Student: The target is the small, regulatory subunit of bacterial acetolactate synthase. Its site spans helices, strands and nearby loops, and the design is a 68-residue minibinder.

Target sequence: MSFIWIKSLKMNKIKEHYMSTTFSALVENKFWVLARISRLFSRHMFNIQSLSVAPTLDPNLSRMTIDVEEEPDRLQRMKIELSKVVNVVSVTICDKNEFVETEMVMVKINRTNPNFQSFLKEVERFQARVVYRHGDTEIFEFSGDSDAIQSFLDTSLAHEVEDIVRTGVVAMPKQETSAGVKK

Starting binder: GYKITIGMNIVPDARGEEIVVLLLLNVNGKDYSKSERYPAAEYETMSEVFVLAVKSMEKLIDEAKAAQ

Computed backbone of the complex, before any changes:
């Protein structure tokens, strides 16, 4: 137990001290931009909790959504460093009042799992939907805010599900802000 | 052109936490995907895994180019 805790503590130590903060960055859709950003994050050892990057409606641009647990000075450092990358068009720290944040998870469970029937009750309670059902394999999809997602993940672990995948947090502004108006 | 999607998260596991990486690639209308798992306990930060995820995407791009 102590050796397992020490390894886990090394990875998660900073995470336990700070609330999560979401960054939204608009980046050029080129592979080497992602490579540069990844090395920047690794060099500074930013405590990323999730990351997603996907194309926007503009084929030249992707939106990167990054969830981090860091103290305020390091959050500002991260914003500055990302902004210095020439292929990063914009960086915003998401205000919870001005952004909608969501995530999607999928969970695989086998019908042979002893917890299968009790998990089906949880699927109904969370209003998760079936996305695959064949043979002994069932896959359920759930979307929600960070609290709802964490609750569903905790439930899934307690039921010893076979597999879990997540998209990471995505964020969208509710409306234009005065700071983000015009280009 | 390329359309790259990367998702990276920590997920719970009975033996501890895992970092799950989802890689989606669209090249000239064709879709490619890969998922990878990394034991969270073996890395000091998820940022180290982000570097590995980008390397895995590079390999996926190379494989997609060879297939076309």
């Amino acid at each position: 137990m102590s050796f397992i805790w020490i390894k886990s503590l090394k990875m998660n130590k900073i995470k336990e001290h700070y609330m999560s903060t979401t960054f939204s960055a608009l980046v050029e859709n080129k592979f080497w931009v992602l490579a540069r950003i990844s090395r920047l994050f690794s060099r500074h050892m930013f405590n990323i909790q999730s990351l997603s990057v996907a194309p926007t409606l503009d084929p030249n641009l992707s939106r990167m959504t990054i969830d981090v647990e860091e103290e305020p000075d390091r959050l500002q450092r991260m914003k500055i460093e990302l902004s210095k990358v020439v292929n990063v068009v914009s960086v915003t720290i998401c205000d919870k009042n001005e952004f909608v944040e969501t995530e999607m998870v999928m969970v695989k469970i086998n019908r042979t799992n002893p917890n299968f029937q009790s998990f089906l009750k949880e699927v109904e309670r969370f209003q998760a939907r079936v996305v695959y059902r064949h043979g002994d394999t069932e896959i359920f999809e759930f979307s929600g805010d960070s609290d709802a997602i964490q609750s569903f993940l905790d439930t899934s672990l307690a039921h010893e599900v076979e597999d879990i995948v997540r998209t990471g947090v995505v964020a969208m502004p509710k409306q234009e802000t005065s700071a983000g108006v015009k280009k | 052109g390329y359309k790259i999607t990367i998702g990276m998260n920590i997920v719970p596991d009975a033996r501890g936490e895992e970092i799950v990486v989802l890689l989606l690639l669209n090249v000239n209308g064709k879709d490619y995907s890969k998922s990878e798992r990394y034991p969270a306990a073996e890395y000091e930060t998820m940022s180290e895994v982000f570097v590995l995820a980008v390397k895995s995407m590079e390999k996926l791009i190379d494989e997609a180019k060879a297939a076309q």

Tutor: Every structure and binding effect we discuss is inferred by computation, not measured.

Student: How does E17R, in a binder loop, fare?

Tutor: It is predicted to be neutral. Glu17 only grazes the target's Asn12, and arginine finds no lasting partner, so little seems at stake here in this design. The binder's Ser47 also loses contact with target Ser42. The starting design remains the parent, the best so far.

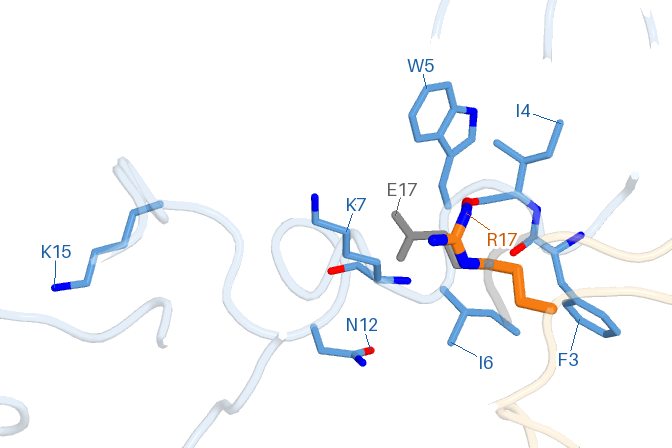
E17R is shown with the old side chain gray, the new one orange and target residues, including Trp5, Lys7 and Asn12, blue. Dashes in these pictures mark polar contacts in a single prediction; the text counts only contacts that most of the models share.

Student: What about N9E, in the first strand?

Tutor: This change is predicted to be strongly deleterious. Asn9 rests against the target's Ser50 and Arg166 and hydrogen-bonds to its Glu103, whereas the candidate has no reliable placement. Glutamate probably removes a hydrogen-bond donor and brings two negative charges together.

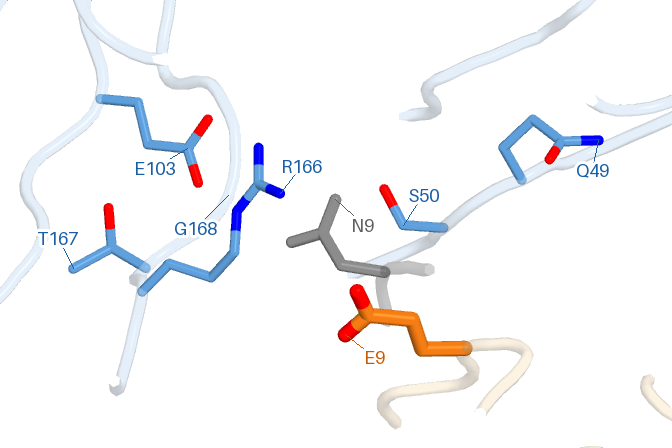
N9E is shown with target Ser50, Glu103 and Arg166.

Student: And A41S, in a loop?

Tutor: A41S is predicted to be beneficial and becomes the parent. Alanine brushes the target's Lys7, and serine brushes Ser8 and Lys10, which hardly explains the gain. Elsewhere, binder Ile10, Pro12 and Glu17 gain contacts with target Leu9, Trp5 and Ser8, respectively, so the target's N-terminal stretch may settle better against the binder.

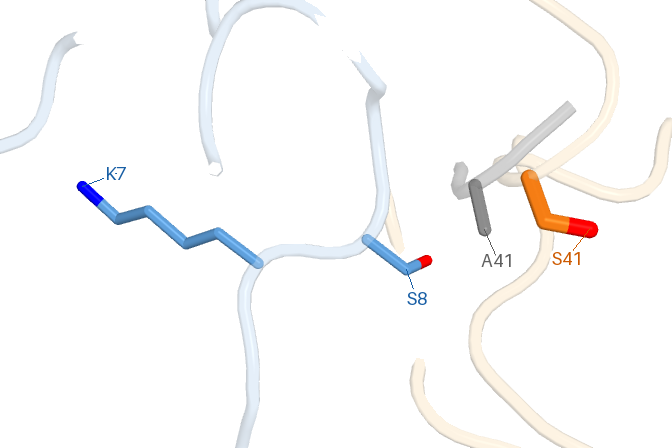
A41S appears beside target Lys7 and Ser8.

Student: What does M46I do in the helix?

Tutor: It is predicted to be deleterious. Met46 lies against the target's Ile48 and Gln49, while isoleucine keeps only Ile48, and binder Ile10 and Pro12 lose packing too. The shorter, branched side chain may lack the reach in this pose.

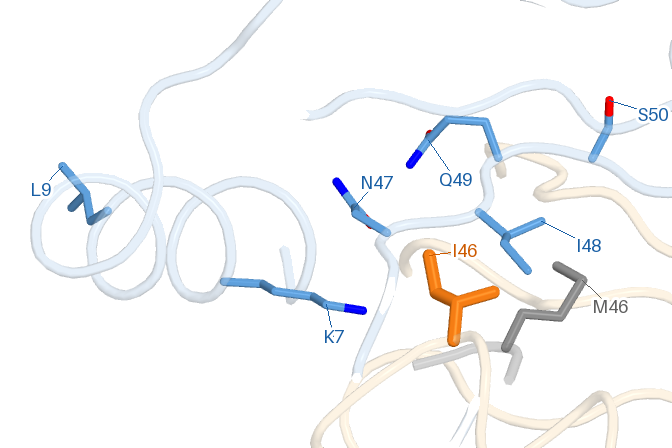
M46I is drawn with target Ile48 and Gln49.

Student: Further along the helix, what of F50N?

Tutor: The prediction is strongly deleterious. Phe50 nestles among the target's Ile37, Ser38, Phe41 and Leu51, and with asparagine no dependable complex emerges. A small polar group presumably cannot fill this largely hydrophobic pocket.

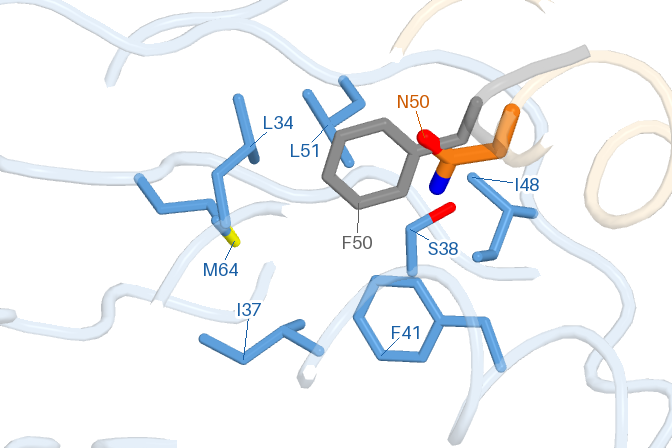
F50N is shown among target Ile37, Ser38, Phe41 and Leu51.

Student: How about two helix changes together, S47Y/M57Y?

Tutor: The pair is predicted to be strongly deleterious, and the binder's position becomes uncertain. Ser47 fits against target Phe41 and Ser42 and hydrogen-bonds to the backbone of Phe46, while Met57 meets target Phe31. Tyrosine could be too bulky for the serine's space, but neither change is isolated.

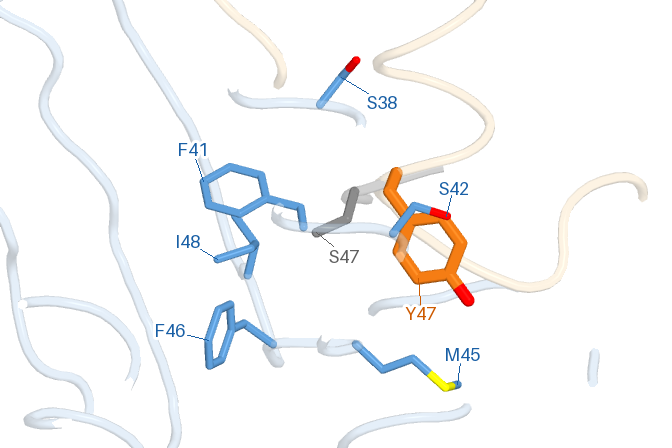
S47Y is shown with target Phe41, Ser42 and Phe46.

Student: What happens with V51E, also in the helix?

Tutor: V51E is predicted to be deleterious. Valine touches the target's Ser38; glutamate keeps that contact, reaches Arg39 and hydrogen-bonds to Ser42. However, binder Ile10 loses target Leu9, and binder Tyr43 and Glu44 lose target Lys10. Those losses may outweigh the local gains.

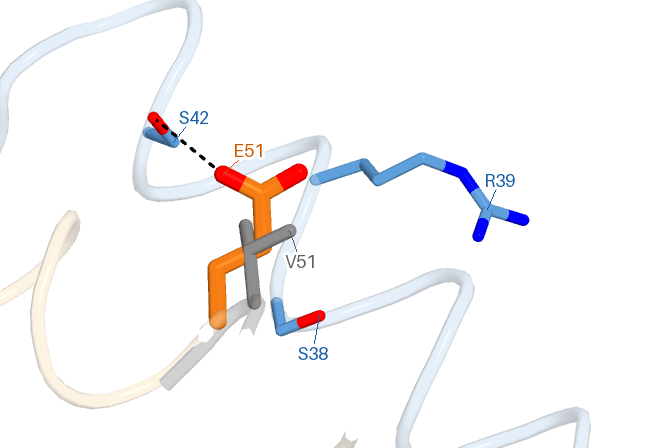
V51E appears with target Ser38, Arg39 and Ser42.

Student: And I10V, in the first strand?

Tutor: That is predicted to be neutral, so the parent stays. Isoleucine leans on target Leu9, whereas valine makes a backbone hydrogen bond to target Arg166, and binder Pro12 loses target Trp5. The exchanges seem to roughly cancel.

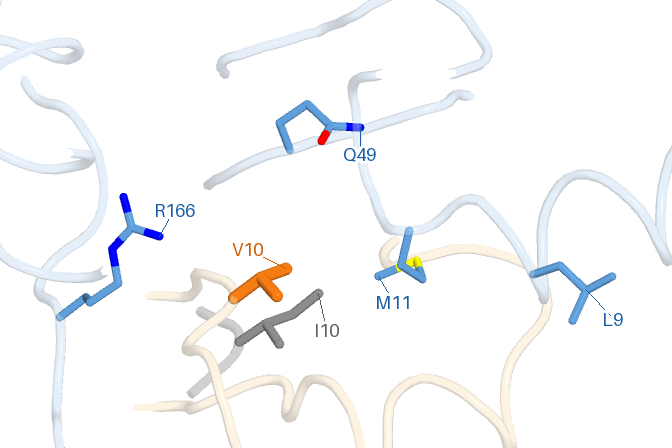
I10V is drawn with target Leu9 and Arg166.

Student: What comes of M8E/D13I?

Tutor: This candidate is predicted to be strongly deleterious and cannot be placed with confidence. In the parent, Met8 pairs its strand backbone with target Leu51, and loop residue Asp13 skims target Phe3. A charge beside the hydrophobic strand edge is a plausible cause, though D13I may contribute.

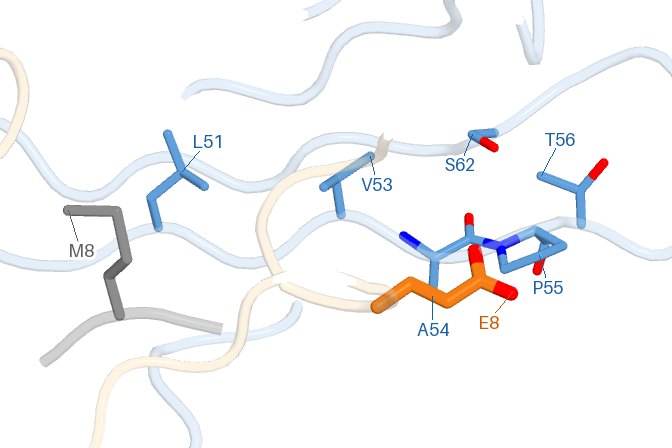
M8E is shown near target Leu51 and Val53, with the candidate laid onto the earlier design's pose.

Student: How does M57L fare in the helix?

Tutor: It is predicted to be beneficial and joins A41S in the parent. Both side chains lie against target Phe31, and binder Ile4 gains contact with target Leu34. Leucine, being less flexible than methionine, may give the aromatic ring a steadier surface.

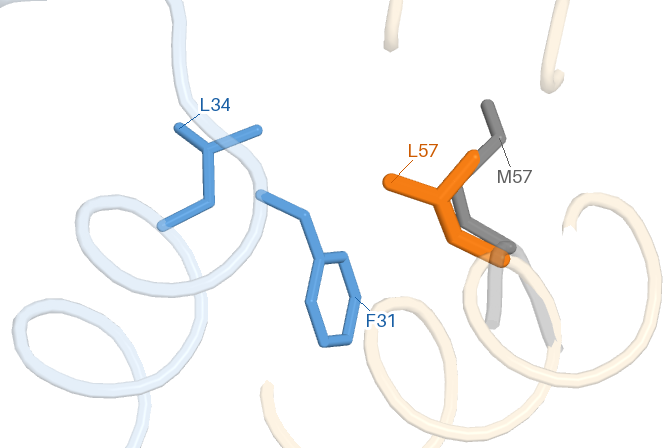
M57L appears beside target Phe31 and Leu34.

Student: What about the aromatic swaps Y43F/F50Y?

Tutor: Together they are predicted to be strongly deleterious, leaving no trustworthy pose. Loop residue Tyr43 bonds to target Lys10 backbone to backbone, which phenylalanine could also do. F50Y would bring a hydroxyl into the pocket lined by target Ile37, Phe41 and Leu51, making it the likelier culprit, though the pair cannot establish that.

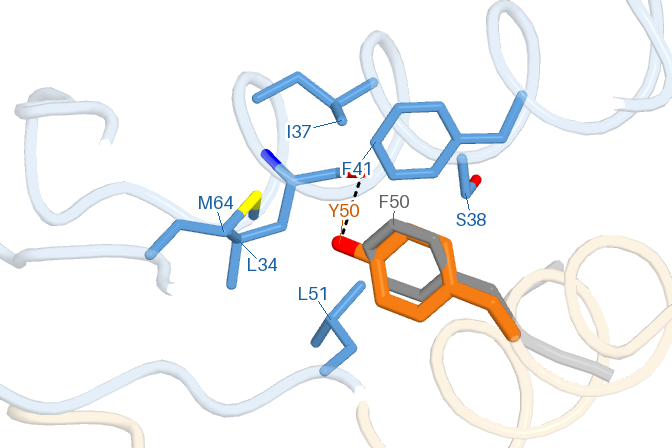
F50Y is shown among target Ile37, Phe41, Leu51 and Met64.

Student: And E58D, in the helix?

Tutor: E58D is predicted to be strongly deleterious. Both acids touch target Phe31, but binder Ile10, Pro12 and Glu17 lose contacts with the target's N-terminal stretch. Aspartate is shorter and less suited to helices, which may matter; the local contacts do not explain so large an effect.

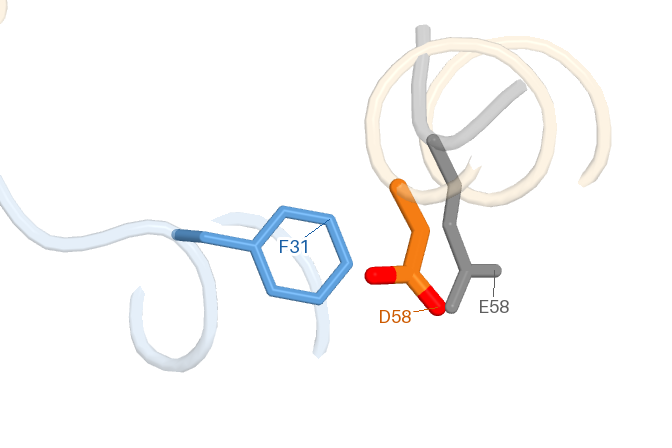
E58D is drawn beside target Phe31.

Student: What does the loop change E17L do?

Tutor: It is predicted to be strongly deleterious. In this parent, Glu17 sits against target Trp5, Lys7 and Ser8 and hydrogen-bonds to Trp5 and Ser8. Leucine merely grazes Ile6, and several other contacts with that stretch vanish, although binder Ile10 gains Trp5. The neutral E17R kept a polar side chain and came before this network formed, which may explain the difference.

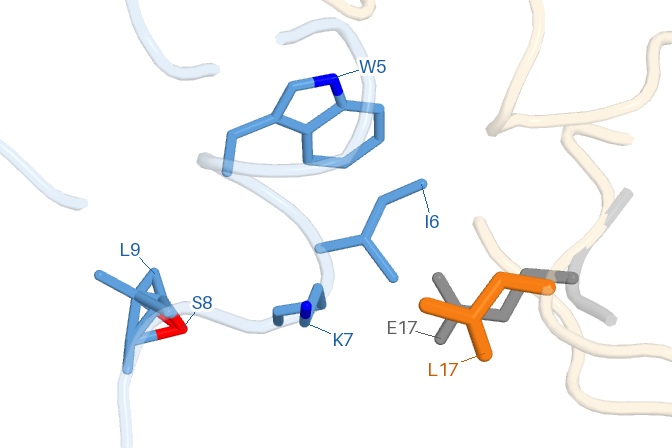
E17L is shown with target Trp5, Ile6, Lys7 and Ser8.

Student: How does P12K/A14P turn out?

Tutor: The combination is predicted to be deleterious. Pro12, in the first strand, contacts target Trp5, Leu157 and Ile164, while lysine scarcely reaches Leu157. In the loop, Ala14 brushes target Phe3 and Pro14 has no stable partner. Binder Arg37 gains a hydrogen bond to the backbone of target Ile164, but more N-terminal contacts go. Lost hydrophobic packing may be the cost.

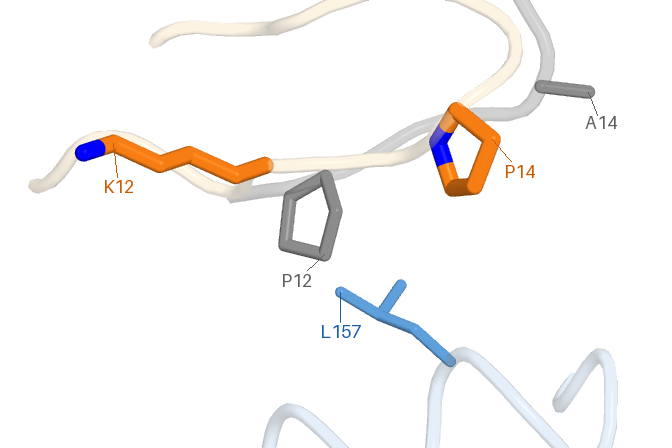
P12K/A14P is shown near target Leu157, with the old binder laid onto the new pose.

Student: And A14P alone?

Tutor: Alone it is predicted to be beneficial and enters the parent, which implicates P12K in the previous result. Where alanine only skimmed Phe3, proline settles onto target Leu153, Leu157 and Ile164, a hydrophobic patch suited to its ring. The pose shifts: binder Met8 now pairs with target Val53 and binder Ile6 meets Phe31, while binder Tyr2, Lys3 and Ile4 lose contacts. The strand appears to slide by two residues.

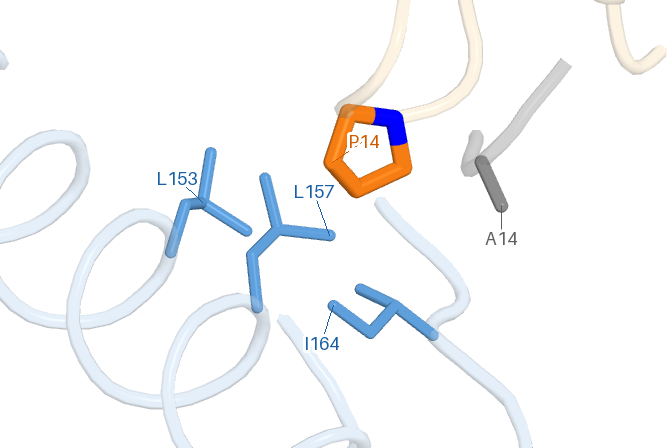
A14P is shown with target Leu153, Leu157 and Ile164, with the old binder laid onto the new pose.

Student: What does V51E do on this parent?

Tutor: Here it is predicted to be strongly deleterious. Glutamate again adds target Arg39 and a hydrogen bond with Ser42 to valine's Ser38 contact. But the pose shifts, restoring the older contacts of binder Tyr2, Lys3 and Ile4 and breaking Met8's pairing with target Val53. On both parents, accommodating glutamate seems to cost contacts elsewhere.

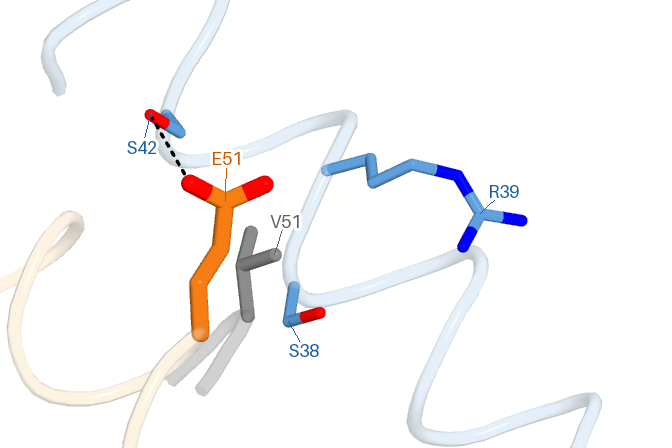
V51E is drawn with target Ser38, Arg39 and Ser42.

Student: What about I6L, in the first strand?

Tutor: A neutral effect is predicted, so Ile6 stays. Both residues touch target Phe31, and leucine also reaches Lys30 without evident benefit. Either hydrophobic shape seems adequate.

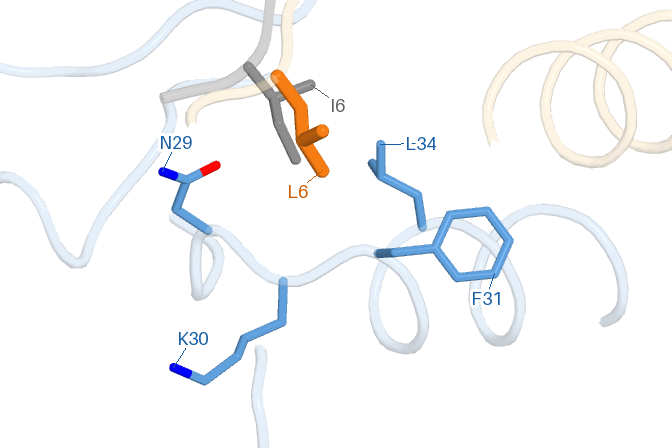
I6L appears beside target Lys30 and Phe31.

Student: How does S35R/M46I fare?

Tutor: This candidate is predicted to be beneficial and becomes the parent. Ser35, in the third strand, has no regular partner, whereas arginine forms a salt bridge with target Asp163. Ile46 now keeps both of methionine's partners, target Ile48 and Gln49, and binder Asn9 gains a hydrogen bond to target Ser52. The salt bridge is a tempting explanation, but M46I's earlier setback came in a different pose, so neither change can take sole credit.

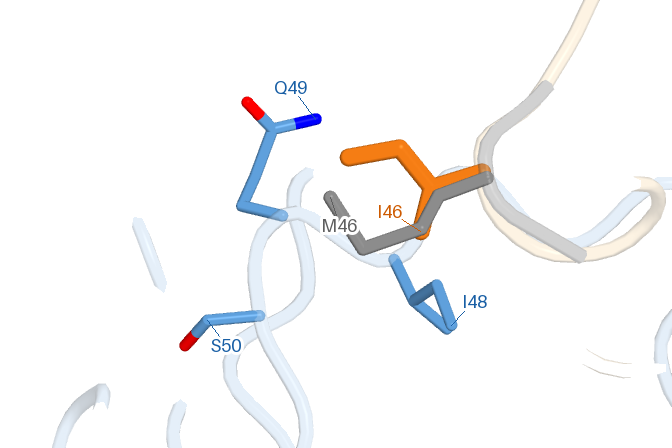
M46I is shown with target Ile48, Gln49 and Ser50.

Student: Which design is best overall?

Tutor: That last one, carrying A14P/S35R/A41S/M46I/M57L. It is predicted to be far better than the start, and its modelled interface is confident.

Final binder: GYKITIGMNIVPDPRGEEIVVLLLLNVNGKDYSKRERYPASEYETISEVFVLAVKSLEKLIDEAKAAQ

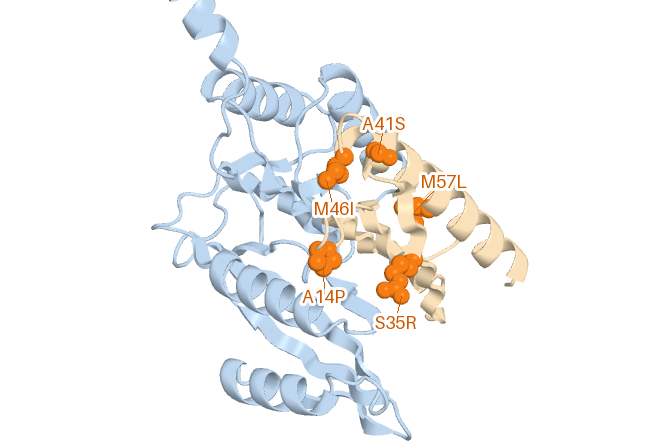
The whole final complex shows the target in pale blue and the binder in pale orange, with side chains that differ from the start as orange spheres.

Student: So what does this target want from a binder?

Tutor: The predictions favor a paired strand beside a well-packed helix. Along the strand, binder Met8 and Ile10 pair with target Val53 and Leu51 and cover them with hydrophobic side chains, while uncharged, polar Asn9 hydrogen-bonds to target Ser52 and Thr167. Just beyond, Pro14 covers the target's Leu153, Leu157 and Ile164.

On the helix, they favor phenylalanine at 50 for the hydrophobic pocket, a small serine at 47, valine at 51 and a nonpolar residue at 46. Binder Ile6, Val54, Leu57, Glu58 and Ile61 gather around target Phe31, and binder Arg35 and Arg37 offer positive charge to target Asp163.

They disfavor glutamate at binder positions 9 and 51, asparagine at 50 and, at least in the earlier pose, aspartate at 58, leucine at 17 and probably lysine at 12. Tyrosine at 47 or 50 and a charge at 8 are suspect, though only from paired changes. Above all, they favor changes that suit the whole interface, since a side chain can gain contacts while the design loses ground.